# Reading an antibody interface, edit by edit

The target is a 4-fold beta flower protein from Sediminibacterium: MHALYNHSGELIAYQYQNALVHPENMQVLGLVLGNCVFDQRARVLGKLFQQKVYNLSGEVLASKADESMPIPDDLDTAGIIQEAWKILVLIKDHSCAWVTAKTSWAPYSLAELIYAF

The starting binder is an antibody Fv: VH: EVQLVESGGGLVQPGRSLTLSCGASGFTFSRSGMHWVRQAPGKGLEWVSGISGILGSTGYADSVKGRFIISRDNAKNSLYLHMRSLTAEDTALYYCAKAQLSSSNTSLYIDYWGQGTLVTVSS VL: QSVLTQPPSVSAAPGQKVAISCSGSTSNKDLLGVSWYQQFPGTAPKLLLYDNSKRPSGIPDRFSGSKSGTSATLGITGLQTGDEAVYFCSTWDIRLKVFLFGGGTKLTVL

Here is the predicted structure of the unmutated complex.
Amino acid sequence: MHALYNHSGELIAYQYQNALVHPENMQVLGLVLGNCVFDQRARVLGKLFQQKVYNLSGEVLASKADESMPIPDDLDTAGIIQEAWKILVLIKDHSCAWVTAKTSWAPYSLAELIYAF
Amino acid sequence: EVQLVESGGGLVQPGRSLTLSCGASGFTFSRSGMHWVRQAPGKGLEWVSGISGILGSTGYADSVKGRFIISRDNAKNSLYLHMRSLTAEDTALYYCAKAQLSSSNTSLYIDYWGQGTLVTVSS
Amino acid sequence: QSVLTQPPSVSAAPGQKVAISCSGSTSNKDLLGVSWYQQFPGTAPKLLLYDNSKRPSGIPDRFSGSKSGTSATLGITGLQTGDEAVYFCSTWDIRLKVFLFGGGTKLTVL
């Protein structure tokens, strides 16, 4: 798994294969498909490339760690894949609009898009 | 100072419609998740609906899904609840509520509540 | 089925201490972040604690909170007659996208 961090280095989520998962309970929060980042309802949140997640304006929302985390032996990987599949079947078009990458961070992070409801 | 002021409650007959409003001030409204929470007389708190700030994503309690529509107007700092097909079970004090993301960025809570607007559904 | 369960009432004398429990099952499995709200008769709820144990500004340290798995506890020490209110626990269910509330606990100070 790879960690995703905000600008201050605070943990947002892990990426396990194509799934984004909650760091405490491993609940599926979203999906990465074709470099597009989707939430639980298949809404496009942004684009992942070069270890960064960008919003649709090209501002940075998160950085992805290069170092992988060990997968816990008791992790329900089949359950994660099943929950990720529920998101995948909602996606009608997984092409993302082109994004001109910026070096600046958005005034919010990927955490606000996922958790701040 | 954060302020949330609800309006639009009243007495309505079953099957009719009503729109609640909440005027907000003292915070960045467009970035805050906003919610409606109701309390039937002498009962506990029941979450009704929520709308996220940045994305405008909506959620509904099963008891109101398909009948109620939450919306927001960020230019007016206003939250709305459009209620259709009202029944006696919808009789409650309706609170406007501001959500806040915790410092850990992984939990959500209500940091401010309005004083509520009363909806009475009676024939 | 996501439900938060609280005792309907608790009581204690002034100066004593009390604990109010909150337990439940959510689609999150464990309780992630628990918040507590205080409601006096005829008034709106007020945030008392968030993120299991954190106090907003203006809440005295005699109010404390803890969480263990699917259970959370609000502790009140040095009870005052002004603490007589209904106390609600709450958590956000990330998968279902709902706020869950406990049924409320009426605190009587006698």

The site spans helix, strand and loop, including the target's His22, Arg41, Arg43 and the stretch from Pro107 to the terminal Phe117. Heavy-chain His35, Ser52 and Ser57 and light-chain Trp92 and Lys97 initially surround Phe117. Numbering is sequential along each chain.

All structures and outcomes here are computed predictions, not laboratory measurements. Each mutant is made from, and compared with, the best design so far.

## Mutant 1

Do heavy-chain S57T, N105G and L108V make a better, worse or equivalent predicted binder?

About equivalent, so the starting design stays. In CDR-H2, Thr57 keeps serine's hydrogen bond to the target's Arg43, as its hydroxyl allows, but packs against Arg41 instead of Phe117. In CDR-H3, Gly105 gives up the target's Ala111, and Val108 moves from Ala116 to Phe117. These exchanges may roughly cancel.

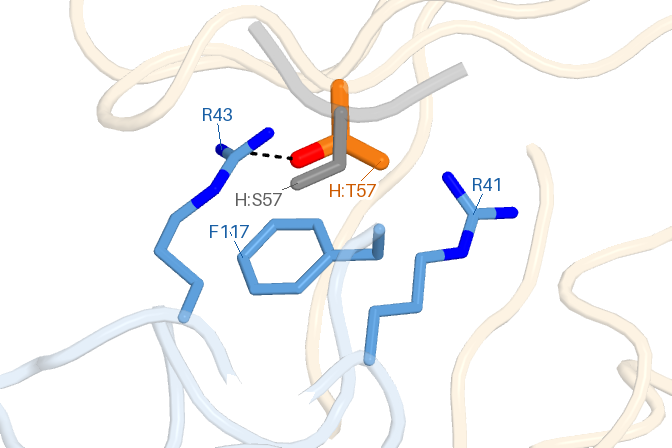
Heavy-chain S57T, with the old side chain gray, the new one orange, and the target's Arg41, Arg43 and Phe117 blue. Here and below, any dashes link polar atoms that lie close in one sampled model; the text follows the consensus of the predictions, so the two can differ.

## Mutant 2

Is predicted binding enhanced by heavy-chain R31D, G50A and G56R?

No, it is greatly diminished, and the edits are dropped. No reliable pose emerges, so any explanation is inference. Arg31 in CDR-H1 donates a hydrogen bond to the target's Pro107 backbone, which aspartate's side chain cannot do. The two CDR-H2 glycines hardly engage the target, but replacing them could crowd the loop.

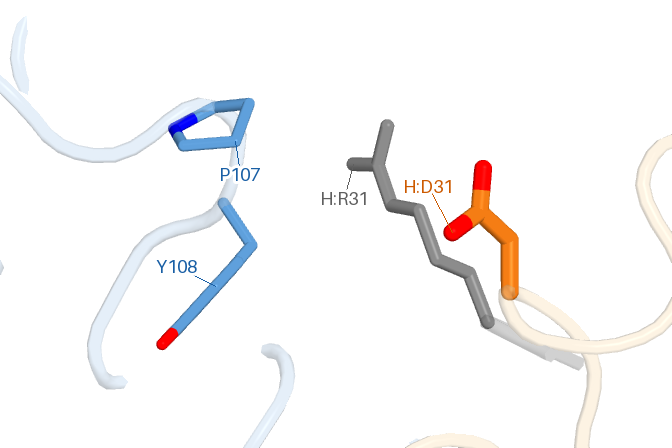
Heavy-chain R31D laid onto the earlier pose, beside the target's Pro107 and Tyr108.

## Mutant 3

With heavy-chain S52G and G53E and light-chain I94V, is predicted binding tightened or loosened?

Probably loosened, and the mutant is set aside. The pose shifts. Heavy-chain Glu53 gains a salt bridge to the target's Arg41, but Gly52 only grazes Phe117, where serine sat snugly. In CDR-L3, the shorter Val94 loses isoleucine's contacts with the target's His22 and Tyr115. One new charge pair seems insufficient compensation.

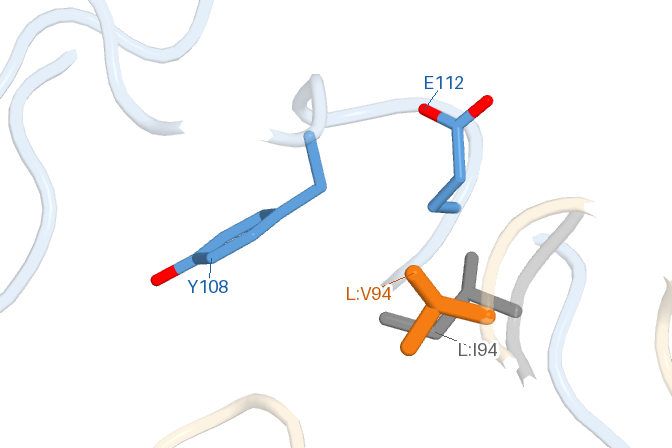
Light-chain I94V near the target's Tyr108 and Glu112, with the old binder laid onto the new pose.

## Mutant 4

Suppose heavy-chain I54Y and T58N and light-chain K97L are introduced: what happens to predicted binding?

It decreases, and the starting design remains. Heavy-chain Tyr54 adds the target's Glu112 to its neighbours Tyr108 and Leu113, and light-chain Leu97 adds Arg41 to Phe117. However, heavy-chain position 58 loses its backbone hydrogen bond to Arg41. That loss may matter, though any of the edits could cause it.

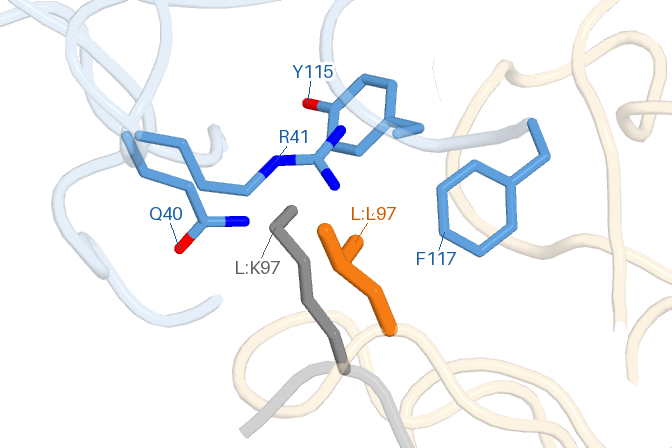
Light-chain K97L with the target's Gln40, Arg41, Tyr115 and Phe117.

## Mutant 5

Do heavy-chain T106L and L108R and light-chain L32N give a better, worse or equivalent predicted binder?

Far worse, with no dependable pose, so none is kept. Originally, heavy-chain Thr106 and light-chain Leu32 both rest against the target's His22, and heavy-chain Leu108 against Ala116. Replacing two leucines with a charged and a polar residue plausibly spoils this packing.

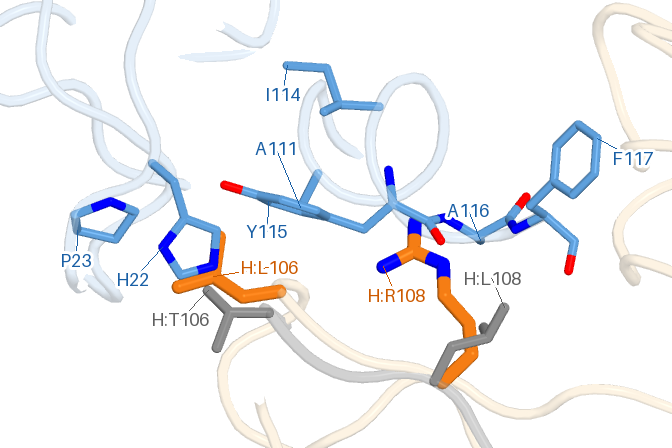
Heavy-chain T106L and L108R laid onto the earlier pose, near the target's His22, Pro23, Ala116 and Phe117.

## Mutant 6

Do heavy-chain R31V and L101I and light-chain N28R enhance predicted binding?

No, they diminish it and are discarded. Heavy-chain Val31 cannot reproduce arginine's hydrogen bond to the target's Pro107, a possible cause. Heavy-chain Ile101 keeps the target's Glu112 but trades Ala111 for Tyr115 and Ala116, while light-chain Arg28 newly reaches Gln27.

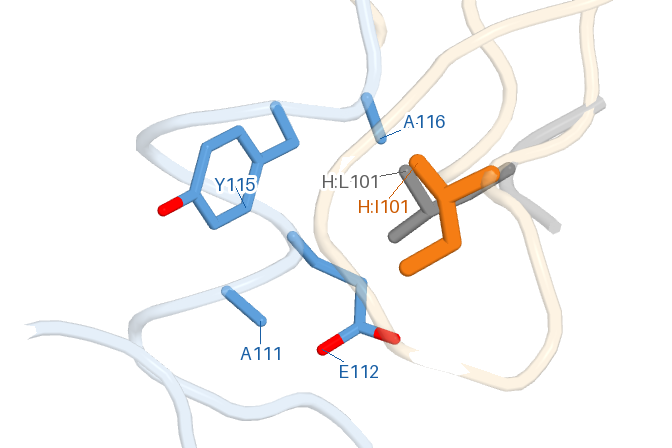
Heavy-chain L101I with the target's Ala111, Glu112, Tyr115 and Ala116.

## Mutant 7

Is predicted binding tightened or loosened by heavy-chain S52L and light-chain W92F and I94H?

Greatly loosened, by the look of it, so the starting design holds. The complex cannot be placed confidently. Heavy-chain Ser52 and light-chain Trp92 flank the target's Phe117, and enlarging one while shrinking the other may deform that pocket. Light-chain His94 also brings polarity where isoleucine meets the target's His22 and Tyr115.

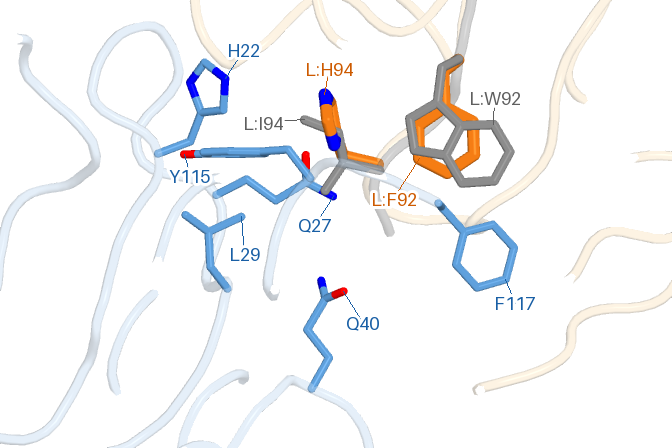
Light-chain I94H and W92F laid onto the earlier pose, near the target's His22, Tyr115 and Phe117.

## Mutant 8

What happens to predicted binding with heavy-chain T58N and light-chain D30G and K97M?

It increases, making this the best design so far. Light-chain Met97 lies against the target's Gln40, Arg41 and Ala116, whereas lysine contacted Phe117. A flexible, uncharged chain may suit the neighbourhood of Arg41 better than another positive charge. Heavy-chain Asn58 retains the backbone bond to Arg41, so asparagine itself does not preclude it. Light-chain position 30 makes no steady contact before or after. Contacts around Phe117 also rearrange, and no single edit can be credited.

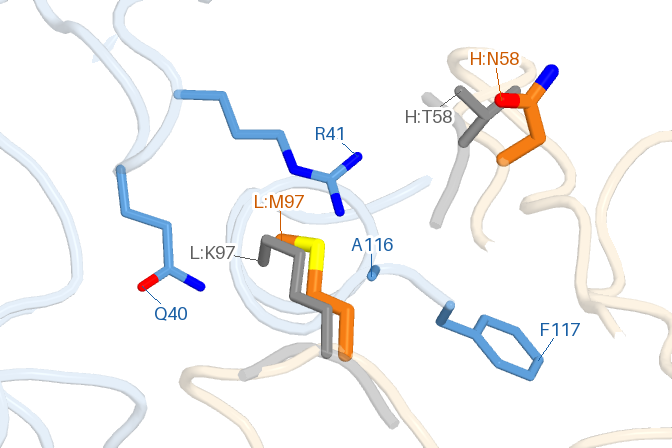
Light-chain K97M and heavy-chain T58N with the target's Gln40, Arg41, Ala116 and Phe117.

## Mutant 9

With heavy-chain N105M and L108Y and light-chain I94L, is the predicted binder better, worse or equivalent?

Better, and all three edits carry forward. Heavy-chain Met105 exchanges a hydrogen bond to the target's Glu10 for packing against Ile12, Ala111 and Tyr115, plus a backbone bond to His22. Heavy-chain Tyr108 keeps the target's Phe117, adds Ala116, and hydrogen-bonds to the Phe117 backbone, which leucine's side chain cannot. Light-chain Leu94 keeps isoleucine's contacts and adds the target's Leu29. Fuller hydrophobic coverage probably helps.

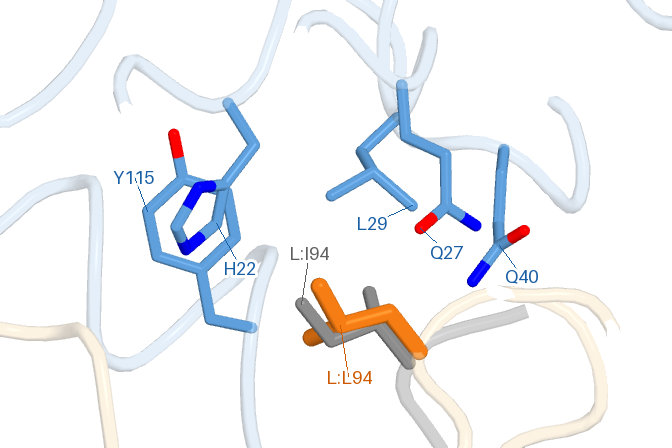
Light-chain I94L with the target's His22, Gln27, Leu29, Gln40 and Tyr115.

## Mutant 10

Is predicted binding enhanced by heavy-chain G59S and light-chain N28D and L32S?

No, it is sharply diminished, and mutant 9 stands. In CDR-L1, Asp28 loses asparagine's hydrogen bond to the target's Gln27, and the small Ser32 abandons His22 and Glu24. Heavy-chain Ser59 settles against Phe117, apparently too little to offset the loss of CDR-L1's grip.

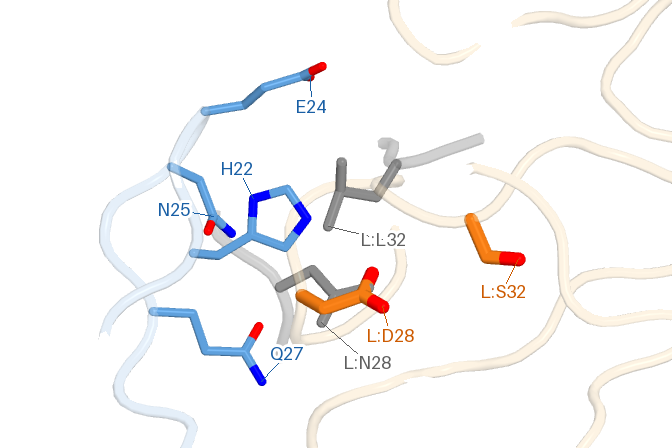
Light-chain N28D and L32S with the target's His22, Glu24, Asn25 and Gln27.

## Mutant 11

Do heavy-chain G50L, S57E and L101F tighten or loosen predicted binding?

They appear to loosen it and are left behind. Glu57 turns a hydrogen bond with the target's Arg43 into a salt bridge, Leu50 presses on Phe117, and Phe101 extends its packing to Tyr115 and Ala116. Yet heavy-chain His35 and position 57 lose Phe117, and Asn58 loses its bond to Arg41. The added bulk may displace useful contacts.

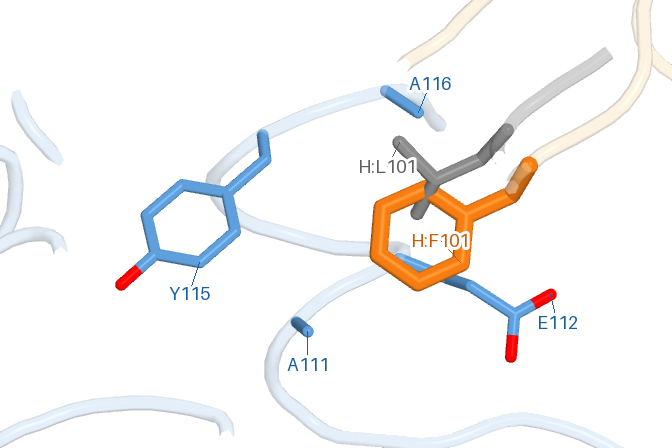
Heavy-chain L101F with the target's Ala111, Glu112, Tyr115 and Ala116.

## Mutant 12

If heavy-chain S57T, M105G and Y109E are introduced, what happens to predicted binding?

It increases, and this becomes the best design so far. Thr57 preserves serine's contacts with the target's Arg43 and Phe117. Gly105 sheds methionine's packing but keeps the backbone bond to His22, while position 109 has no steady contact either way. Nearby, heavy-chain Ser103 gains hydrogen bonds to the target's Asn6 and Glu10, perhaps because CDR-H3 settles differently. Thr57 and Gly105 also occur in the neutral mutant 1, so any benefit may depend on context.

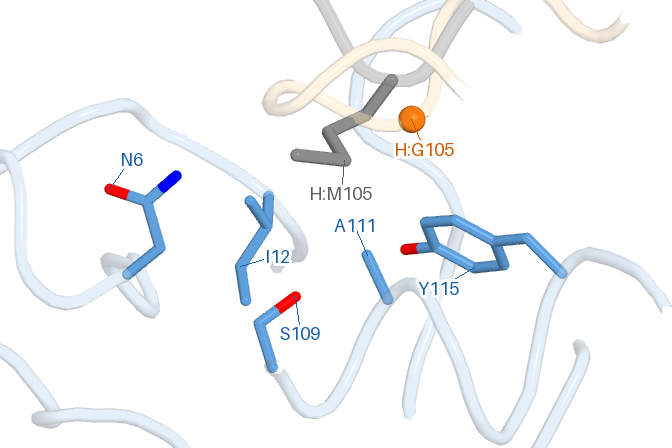
Heavy-chain M105G with the target's Asn6, Ile12, Ala111 and Tyr115.

## Mutant 13

Do heavy-chain Y108I and light-chain G30N and L94I yield a better, worse or equivalent predicted binder?

Far worse, so mutant 12 is retained. Heavy-chain Ile108 contacts the target's Tyr115 and Phe117 but lacks tyrosine's hydrogen bond. Light-chain Ile94 trades Tyr115 for Gln27, and position 30 stays peripheral. Heavy-chain Ser103 also loses both its bonds, suggesting a wider disturbance of CDR-H3.

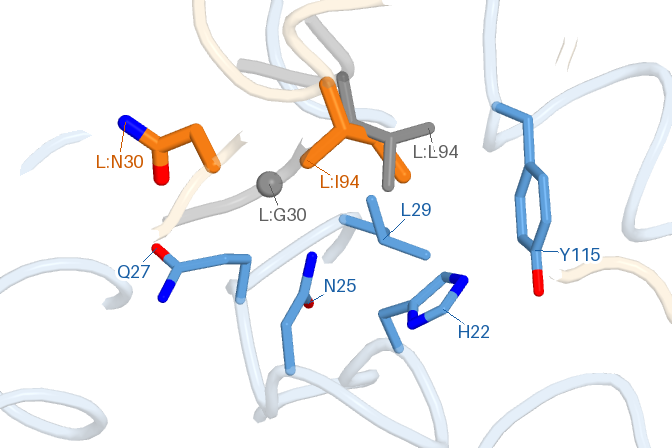
Light-chain L94I and G30N with the target's His22, Asn25, Gln27, Leu29 and Tyr115.

## Mutant 14

Is predicted binding enhanced by heavy-chain G105F and Y108L and light-chain L94R?

No, it is much diminished, and the edits are dropped. Heavy-chain Phe105 adds packing against the target's Ala111 and Tyr115. Light-chain Arg94 hydrogen-bonds to Gln40 and the Ile114 backbone but leaves His22 and Tyr115. Again, the bonds from heavy-chain positions 108 and 103 vanish, which may outweigh the gains.

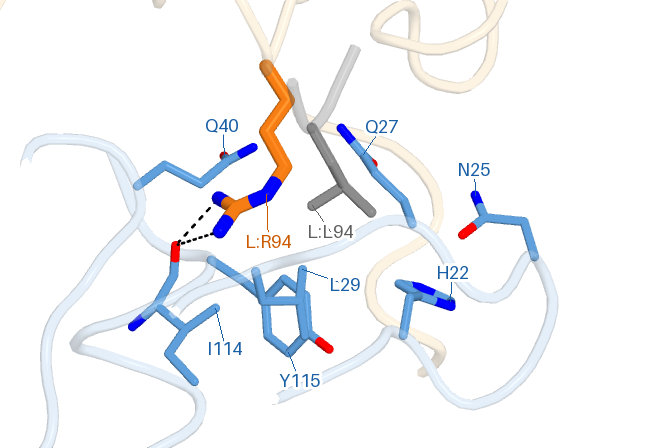
Light-chain L94R with the target's His22, Gln27, Leu29, Gln40, Ile114 and Tyr115.

## What this target wants

Mutant 12 is the overall best, with a confidently modelled interface and far better predicted binding than the start. It carries heavy-chain S57T, T58N, N105G, L108Y and Y109E and light-chain D30G, I94L and K97M.

Its sequence is: VH: EVQLVESGGGLVQPGRSLTLSCGASGFTFSRSGMHWVRQAPGKGLEWVSGISGILGTNGYADSVKGRFIISRDNAKNSLYLHMRSLTAEDTALYYCAKAQLSSSGTSYEIDYWGQGTLVTVSS VL: QSVLTQPPSVSAAPGQKVAISCSGSTSNKGLLGVSWYQQFPGTAPKLLLYDNSKRPSGIPDRFSGSKSGTSATLGITGLQTGDEAVYFCSTWDLRLMVFLFGGGTKLTVL

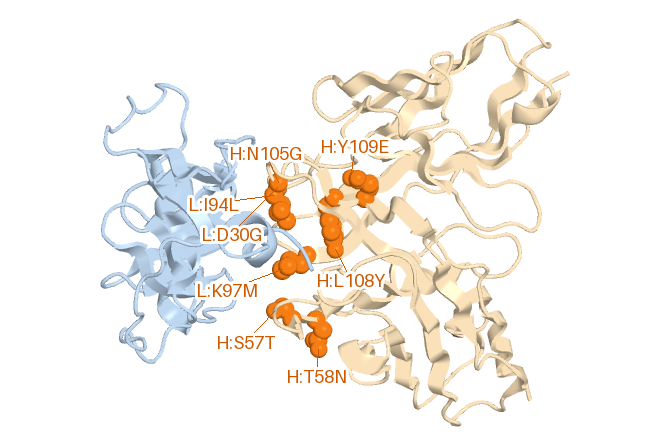
The final complex, with the target pale blue, the binder pale orange, and side chains that differ from the start as orange spheres.

Because edits come in groups, individual preferences remain inferences. The predictions favor enclosing the target's Ala116 and Phe117 with heavy-chain His35, a small Ser52 and a hydrogen-bonding Tyr108, together with light-chain Trp92 and an uncharged Met97. They favor leucine at light-chain positions 32 and 94, covering the target's His22 and, from 94, Leu29 and Tyr115.

On the heavy chain, they favor arginine at 31 by the target's Pro107, and aliphatic residues at 54, 55 and 101 against its Tyr108, Glu112 and Leu113. Polar anchors complete the fit: a small hydroxyl residue at 57 for Arg43, the backbone of 58 for Arg41, Ser103 for Asn6 and Glu10, and the backbone of Gly105 for His22.

The predictions disfavor mutants that enlarge heavy-chain positions 50 or 52, put polar residues at light-chain 32 or 94, or replace heavy-chain Tyr108 with an aliphatic residue. Extra packing or a new salt bridge tends not to help when existing anchors are lost.